The starting design is an antibody Fv set against the helices of the exodeoxyribonuclease VII small subunit from Bacteroidota. Every structure and binding outcome here is an in silico prediction from a model's assessment of the interface, not a measurement.

Target sequence: MLLKKQKMNLTYSKAYTELSKLVEQIEDDKIQLDTLADKVRQAKELIEFCETRLRVIDCNINSVLTEKKSNARKKDS

Starting design: VH: QVQLVESGGGVVQPGRSLRLSCAASGFTFSDYFMHWVRQTTGKGLEWVAIILKSGVFKYYADSVKGRLTISRDNSKNTLYLQMNSLRVEDTALYYCARELLIGGKTIEAFDIWGQGTMVTVSS VL: DIQMTQSPSTLSASVGDRVTITCRASQSISSYLAWYQQKPGKAPNLLIYKASTLQSGVPSRFSGSGSGTEFTLTISSLQPDDFATYYCQQYVGDPTFGQGTRVEIK

The two are predicted to dock like this:
Amino acid sequence: MLLKKQKMNLTYSKAYTELSKLVEQIEDDKIQLDTLADKVRQAKELIEFCETRLRVIDCNINSVLTEKKSNARKKDS
Amino acid sequence: QVQLVESGGGVVQPGRSLRLSCAASGFTFSDYFMHWVRQTTGKGLEWVAIILKSGVFKYYADSVKGRLTISRDNSKNTLYLQMNSLRVEDTALYYCARELLIGGKTIEAFDIWGQGTMVTVSS
Amino acid sequence: DIQMTQSPSTLSASVGDRVTITCRASQSISSYLAWYQQKPGKAPNLLIYKASTLQSGVPSRFSGSGSGTEFTLTISSLQPDDFATYYCQQYVGDPTFGQGTRVEIK
Repeated sequence: MLLKKQKMNLTYSKAYTELSKLVEQIEDDKIQLDTLADKVRQAKELIEFCETRLRVIDCNINSVLTEKKSNARKKDS
Repeated sequence: QVQLVESGGGVVQPGRSLRLSCAASGFTFSDYFMHWVRQTTGKGLEWVAIILKSGVFKYYADSVKGRLTISRDNSKNTLYLQMNSLRVEDTALYYCARELLIGGKTIEAFDIWGQGTMVTVSS
Repeated sequence: DIQMTQSPSTLSASVGDRVTITCRASQSISSYLAWYQQKPGKAPNLLIYKASTLQSGVPSRFSGSGSGTEFTLTISSLQPDDFATYYCQQYVGDPTFGQGTRVEIK
């Protein structure tokens, strides 16, 4: 079980899911103008957070590729 | 002067609650992601939680998930940590910390820290 | 979580010495690493971010290097103000810190 990697991915996955949901709300034709402004600000901050977590994805991809090459990768706690 | 000042620490029994506050001054508080970080002699520095600018999005370390709640009031320039179901292992010096912002981009290093507020959980 | 391991745990040095502290990550963190200085009774103070970029106001005798899994903090000529504990911190995922390196007077 890859709890450390799952935890890092879950943080990004949670943030990305929240962003997707927020985009749906912004695209709703019935959204009020002042609610829209708040939702856009929230989307921008969440995008900023998601961008910092792209580092995690790159590191996870490299770890998987290195594991396949070496065949010696060990899970850790 | 840029400053963070924590308060609300104390001695409490296991299972009790405590609320920490962090007063910010000298910068536009609402422009920054804010964090709680705690420190013990045994485990050193441990990240606890992050809250984004609006206060809507919050993320936690596994060790505190479901028990501690980060929040902010941007109109009062104040960050909070609600601590419920406290355990002996939550005993620590709690810092609020500002995430570094360079050229409009957030960097998850911490450039401003408060002095910390001590929380002791013991029978 | 990404484990950060510092060496040595304690280092004795004299004013004027060149001091090197090592930080190792349990997996690649590219250059997403910060260094902090902490004096007794004080909060940590940011020295370096992105492995090698000095924070504003930090003396030039501090330098950082490394990428991937191994990083160093170097103080080129130790000053009295530099006797403190130093921590590394990764920011690839949820932040984690090294256990610290205490630099004391020889």

Binder residues are marked HC (heavy chain) or LC (light chain), and unmarked residues belong to the target. Numbering runs sequentially along each chain rather than following an antibody scheme.

CDR-H2 supplies much of the contact. HC I50, HC L52, HC F57 and HC Y59, joined by HC F33 from CDR-H1, cover a surface around L46 and F49. At its acidic rim, HC S54 hydrogen bonds to E45 and HC K53 pairs with E48. Further along the helix, HC E108 and LC D94 form salt bridges with R53, while LC Y32, LC Y91 and LC V92 gather around R55. This design is the first template, the running best on which changes are made.

## Round 1: HC L52→K and HC T106→N

HC L52 rests against E45, L46 and F49, while HC T106 in CDR-H3 only grazes E48, T52 and R55. The pair is predicted to diminish binding sharply, so the template stays.

The model finds no reliable pose for this variant. Burying a lysine's charge beside L46 and F49 is a plausible cause, though this round cannot separate the two changes.

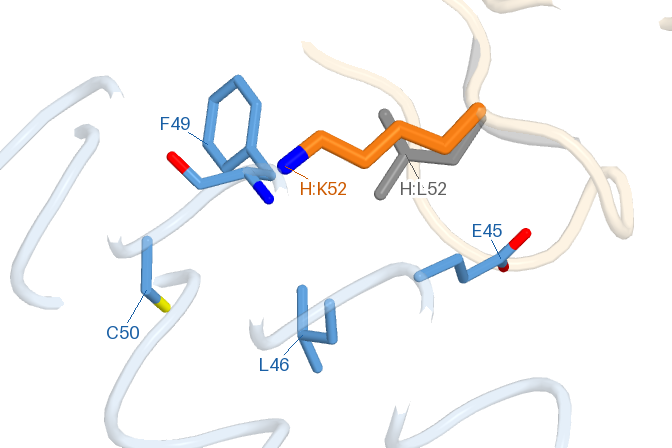
HC L52→K overlaid on the earlier pose near E45, L46, F49 and C50, with the old side chain gray, the new one orange and target residues blue. These views use one predicted model apiece and draw its polar contacts as dashes; the description keeps to bonds found in a majority of the models.

## Round 2: HC T106→L and HC E108→S

HC T106 sits loosely by E48, T52 and R55, and HC E108 forms a salt bridge with R53. Predicted binding is about the same, and neither change is kept.

The leucine makes only faint contact, while the serine hydrogen bonds to R53. That bond, with LC D94 still supplying a negative charge, may make up for the lost bridge.

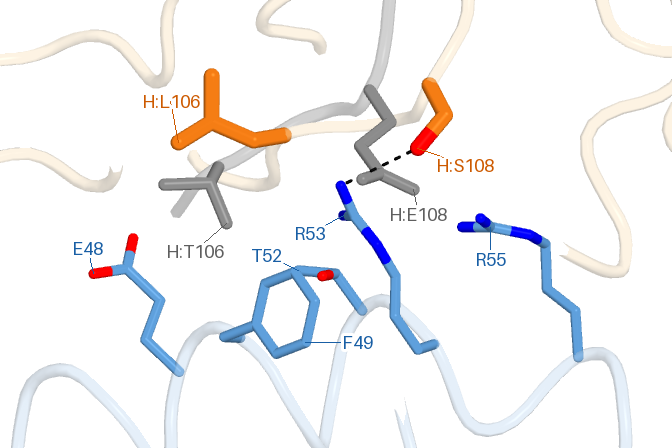
HC E108→S and HC T106→L with E48, F49, T52, R53 and R55.

## Round 3: LC D94→H

LC D94, in CDR-L3, provides the other salt bridge to R53. Histidine leaves modelled binding essentially unchanged, and the template stands.

The bridge disappears and the new ring just brushes N9. R53 seems able to spare one acidic partner while the other remains.

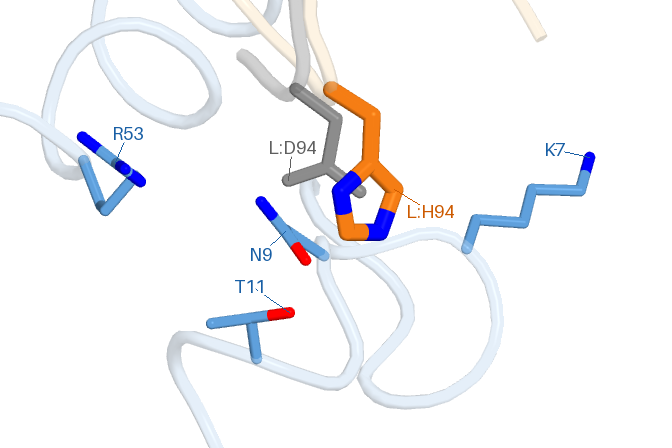
LC D94→H with K7, N9, T11 and R53.

## Round 4: HC F57→L and LC Y32→R

HC F57 spans E18, L22, Q42, E45 and L46, and LC Y32 in CDR-L1 lies against R55. Together the changes are predicted to diminish binding greatly, and both are dropped.

No dependable pose emerges. Leucine may be too small for the ring's site, and arginine may be repelled by R55, so either could be responsible.

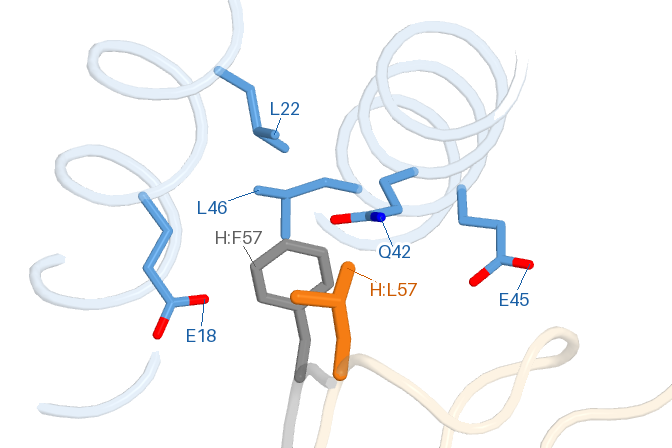
HC F57→L with E18, L22, Q42, E45 and L46.

## Round 5: HC L52→M

Methionine replaces the CDR-H2 leucine that contacts E45, L46 and F49. Computed binding holds roughly level, so the template keeps leucine.

Methionine reaches the same residues. Set beside the lysine variant, this suggests that the site needs hydrophobic character more than an exact shape.

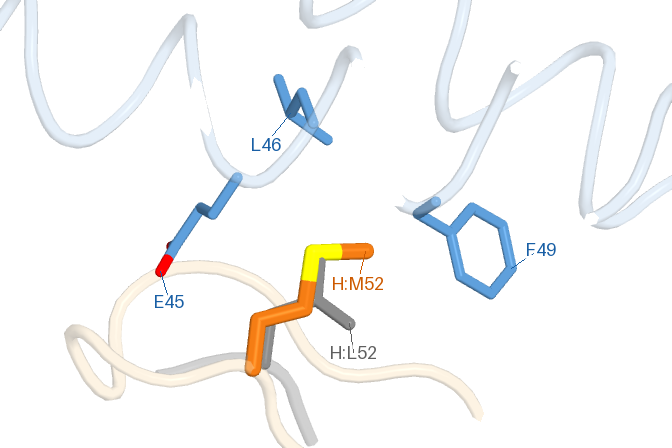
HC L52→M with E45, L46 and F49.

## Round 6: HC S54→Y and LC G93→Y

HC S54 hydrogen bonds to E45, including through a backbone contact, and LC G93 in CDR-L3 lightly touches M8, R53 and V56. The tyrosines are predicted to diminish binding and are not carried forward.

HC Y54 leans on R41 and E45 without the serine's hydrogen bonds, and LC Y93 meets N9. R53 trades LC D94 for HC E99, and HC L52 loses L46. The added bulk probably disturbs a close fit, though which tyrosine matters more is unclear.

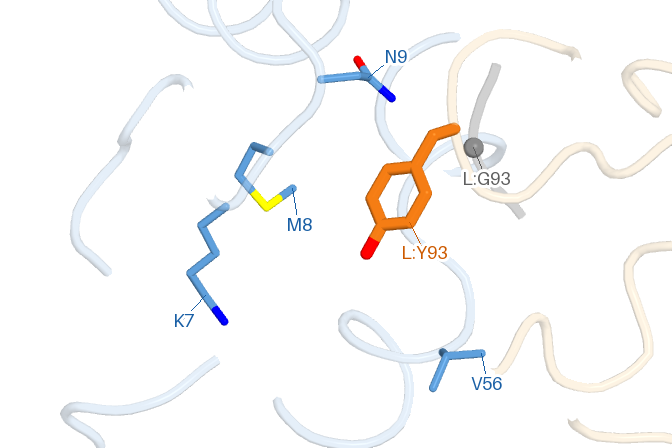
LC G93→Y with K7, M8, N9 and V56.

## Round 7: LC V92→Q

LC V92 in CDR-L3 nestles against R55, V56 and C59. With glutamine, predicted binding hardly moves, and the template is retained.

The pose shifts, leaving the glutamine in faint contact with M8 and N9. HC L52 loses L46, but HC E99 gains a salt bridge to R53, so gains and losses may cancel.

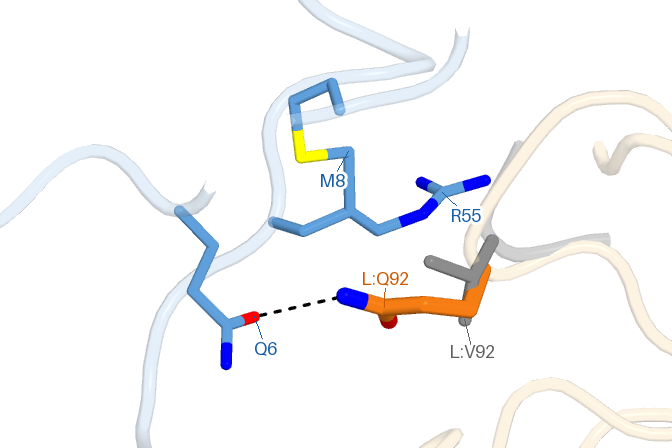
LC V92→Q with Q6, M8 and R55, the old binder overlaid on the new pose.

## Round 8: LC V92→E

The same valine, against R55, V56 and C59, now becomes an acid. Again the prediction is about even, and valine stays.

The binder shifts here too, and the glutamate only skims N9 and R55, forming no salt bridge. HC E99 pairs with R53 as some packing on L46 and F49 is lost. A nearby opposite charge evidently does not guarantee an ion pair.

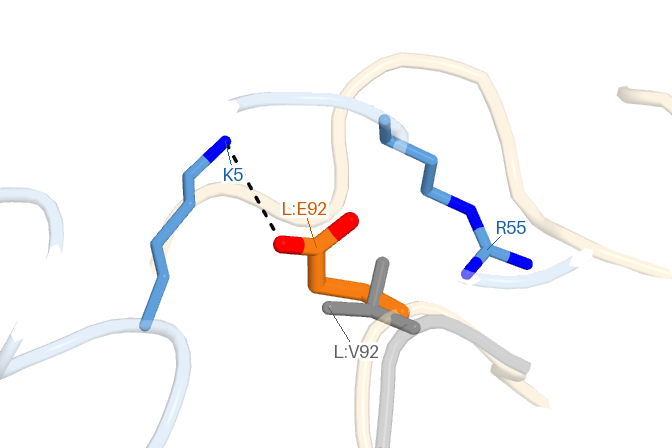
LC V92→E with K5 and R55, the old binder overlaid on the new pose.

## Round 9: HC T106→N and HC I107→Q

In CDR-H3, HC T106 has only glancing contact with E48, T52 and R55, and HC I107 has no lasting contact at all. The pair is predicted to boost binding and becomes the template.

HC N106 hydrogen bonds to E48 and makes a backbone hydrogen bond with R55, which HC Q107 just reaches. Amides both donate and accept hydrogen bonds, which probably suits this charged stretch of helix. The credit belongs to the two changes jointly.

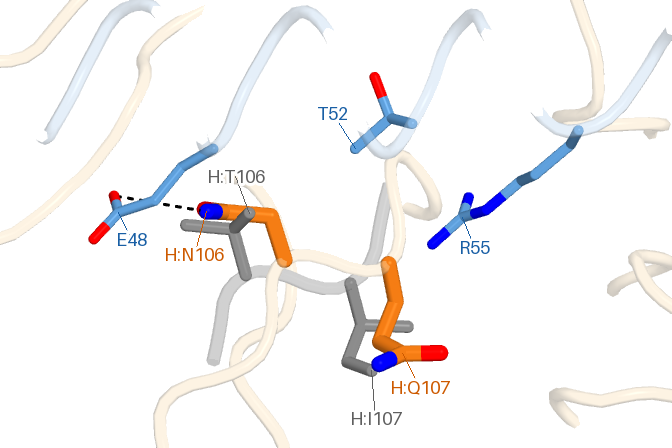
HC T106→N and HC I107→Q with E48, T52 and R55.

## Round 10: HC F57→L

This change now comes alone, on a template where the ring touches E18, Q42, E45 and L46. It is predicted to diminish binding severely, so phenylalanine remains.

Leucine holds on to L46 only, and nearby HC Y59 loses K14 and A15. The broad ring appears to bridge the helices and help seat its neighbour. This change could be enough to explain round 4, although LC Y32→R is untested by itself.

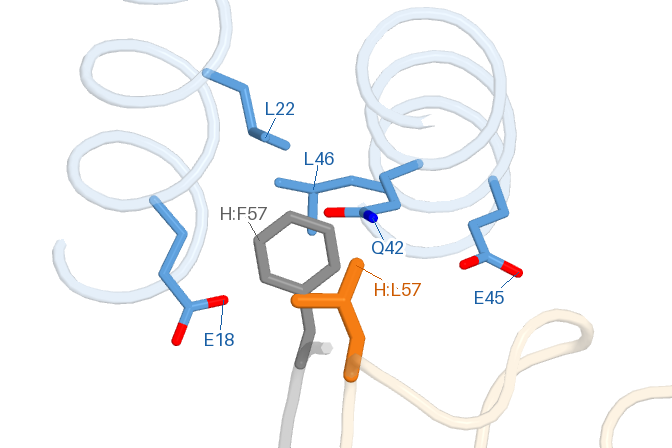
HC F57→L among E18, L22, Q42, E45 and L46.

## Round 11: LC S30→G

LC S30 in CDR-L1 sits at the edge of the interface, just within reach of C59. Removing its side chain makes no real difference to predicted binding, and serine is kept.

Glycine has the same marginal contact, suggesting that the hydroxyl contributes little.

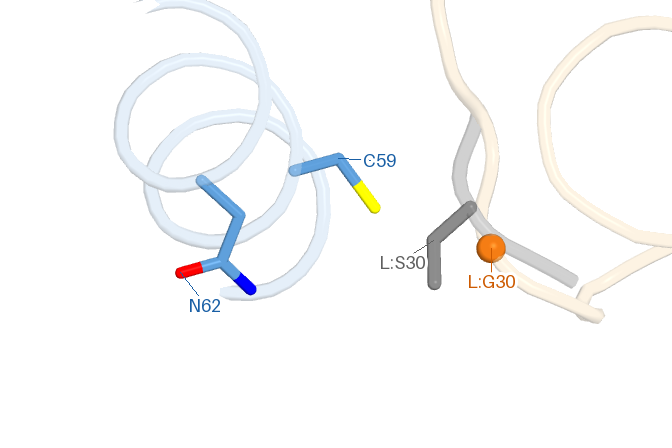
LC S30→G with C59 and N62.

## Round 12: HC N106→Q

The asparagine that bonds with E48 and R55 is lengthened by one carbon. Expected binding stays much the same, and the template keeps asparagine.

Glutamine gives up those hydrogen bonds, while HC K105 gains a salt bridge to E51. The loop may be exchanging one polar contact for another of similar worth.

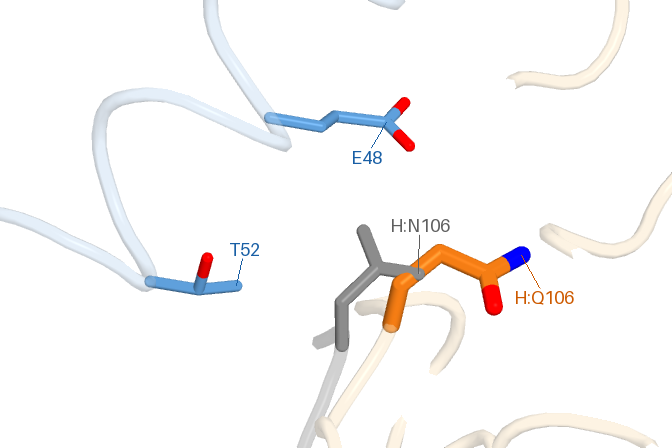
HC N106→Q with E48 and T52.

## Round 13: HC E99→D

HC E99, at the base of CDR-H3, has no stable target contact in the template. Shortening it is predicted to boost binding, and this variant becomes the template.

The aspartate makes no steady contact either. Elsewhere, HC K105 pairs with E51, HC F33 meets E48, and the backbone hydrogen bond of HC N106 moves from R55 to E48. Direct contact cannot explain the gain, but a shorter side chain may let the loop settle differently.

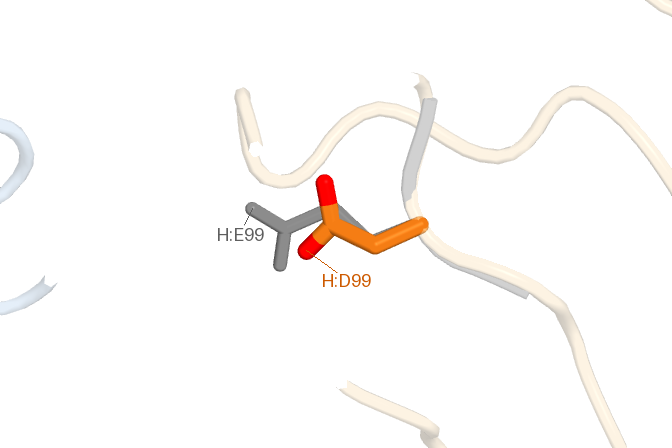
HC E99→D, with no target residue close enough to be drawn.

## Round 14: HC Y59→L and LC Y91→G

HC Y59 covers T11, K14, A15 and F49 and hydrogen bonds to E18, while LC Y91 makes a backbone hydrogen bond with R55. Replacing both rings is predicted to diminish binding, so the template is unchanged.

HC L59 retains only T11 and F49, and HC F57 slides from Q42 and E45 toward A15 and F49. LC G91 preserves the backbone bond. That points to the HC change as the likelier cause, without isolating it.

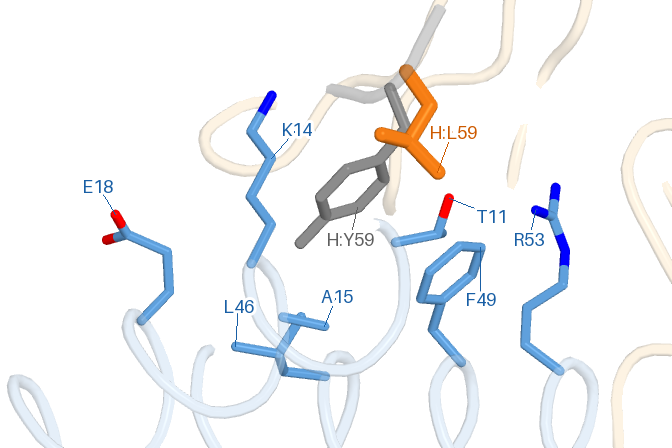
HC Y59→L with T11, K14, A15, E18 and F49.

## Round 15: HC N106→Y and LC D94→K

HC N106 now hydrogen bonds to E48, and LC D94 pairs with R53. This combination is expected to diminish binding and is set aside.

The tyrosine lies against E48 with a backbone bond to R55, and the lysine finds no steady partner. The HC K105 bridge to E51 and an HC Q107 hydrogen bond to R55 are lost. Since histidine is tolerated in place of LC D94, the cost more likely comes from reversing the charge near R53, from disturbing CDR-H3, or from both.

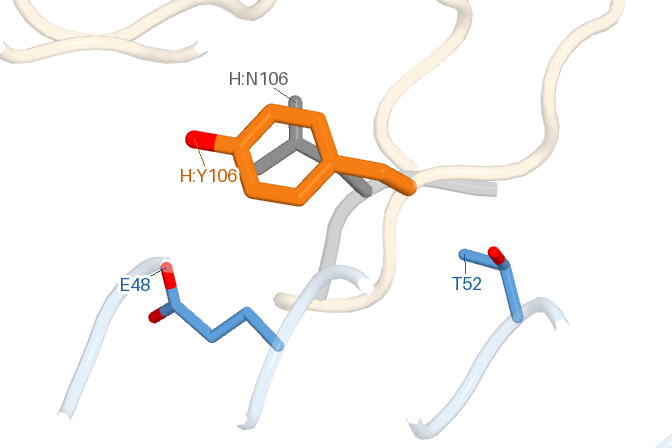
HC N106→Y with E48 and T52.

## Round 16: LC S30→V

The serine that brushes C59 becomes a small hydrophobic residue. Predicted binding is little altered, and the change is not adopted.

Valine sits more snugly on C59, and HC N106 gains a backbone hydrogen bond with T52. These added contacts bring no clear benefit, perhaps because the changed position is so peripheral.

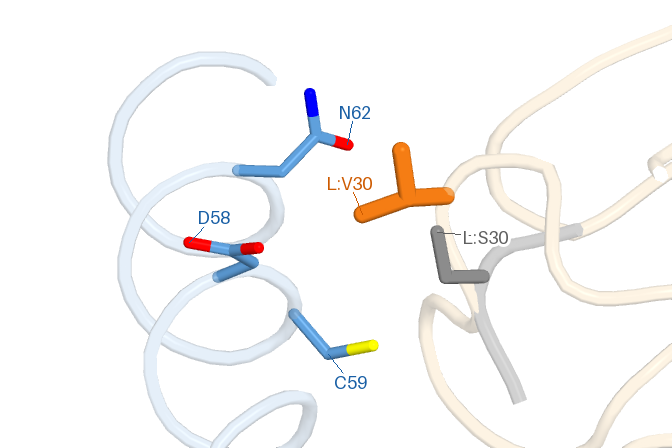
LC S30→V with D58, C59 and N62.

## The resulting design and what the target favors

The best design is the round 13 template, carrying HC E99→D, HC T106→N and HC I107→Q. Together these are predicted to boost binding over the start, with moderate confidence in the modelled interface.

Final design: VH: QVQLVESGGGVVQPGRSLRLSCAASGFTFSDYFMHWVRQTTGKGLEWVAIILKSGVFKYYADSVKGRLTISRDNSKNTLYLQMNSLRVEDTALYYCARDLLIGGKNQEAFDIWGQGTMVTVSS VL: DIQMTQSPSTLSASVGDRVTITCRASQSISSYLAWYQQKPGKAPNLLIYKASTLQSGVPSRFSGSGSGTEFTLTISSLQPDDFATYYCQQYVGDPTFGQGTRVEIK

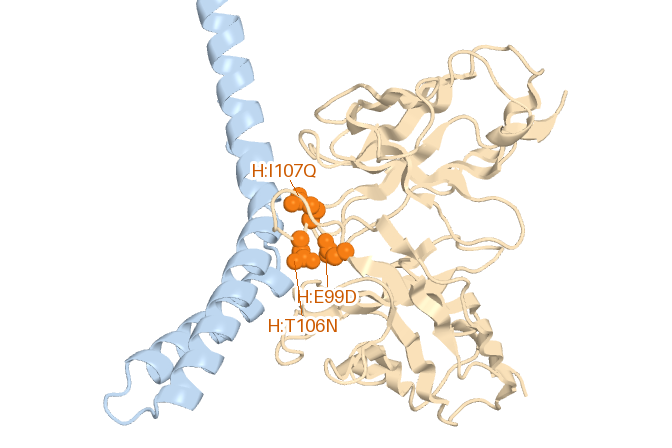
The whole final complex, with the target pale blue, the binder pale orange and side chains that differ from the start as orange spheres.

The predictions favor a hydrophobic, aromatic CDR-H2 over L46 and F49. The clearest requirement is the ring of HC F57. Leucine or methionine suits HC position 52, and paired changes suggest keeping HC Y59 for its packing and its bond to E18, along with the small, polar HC S54 at E45.

In CDR-H3 they favor aspartate at HC position 99 and amides at HC positions 106 and 107, facing E48 and R55. R53 can spare either HC E108 or LC D94, though losing both is untested. LC positions 30 and 92 accept the substitutions tried, the latter with a shift in pose, but offer no predicted gain.

Above all, the predictions argue against shrinking HC F57 to leucine. With less certainty, because the changes come in pairs, they also disfavor lysine at HC position 52, new positive charges beside R53 or R55, and bulky tyrosines in place of small residues at the interface.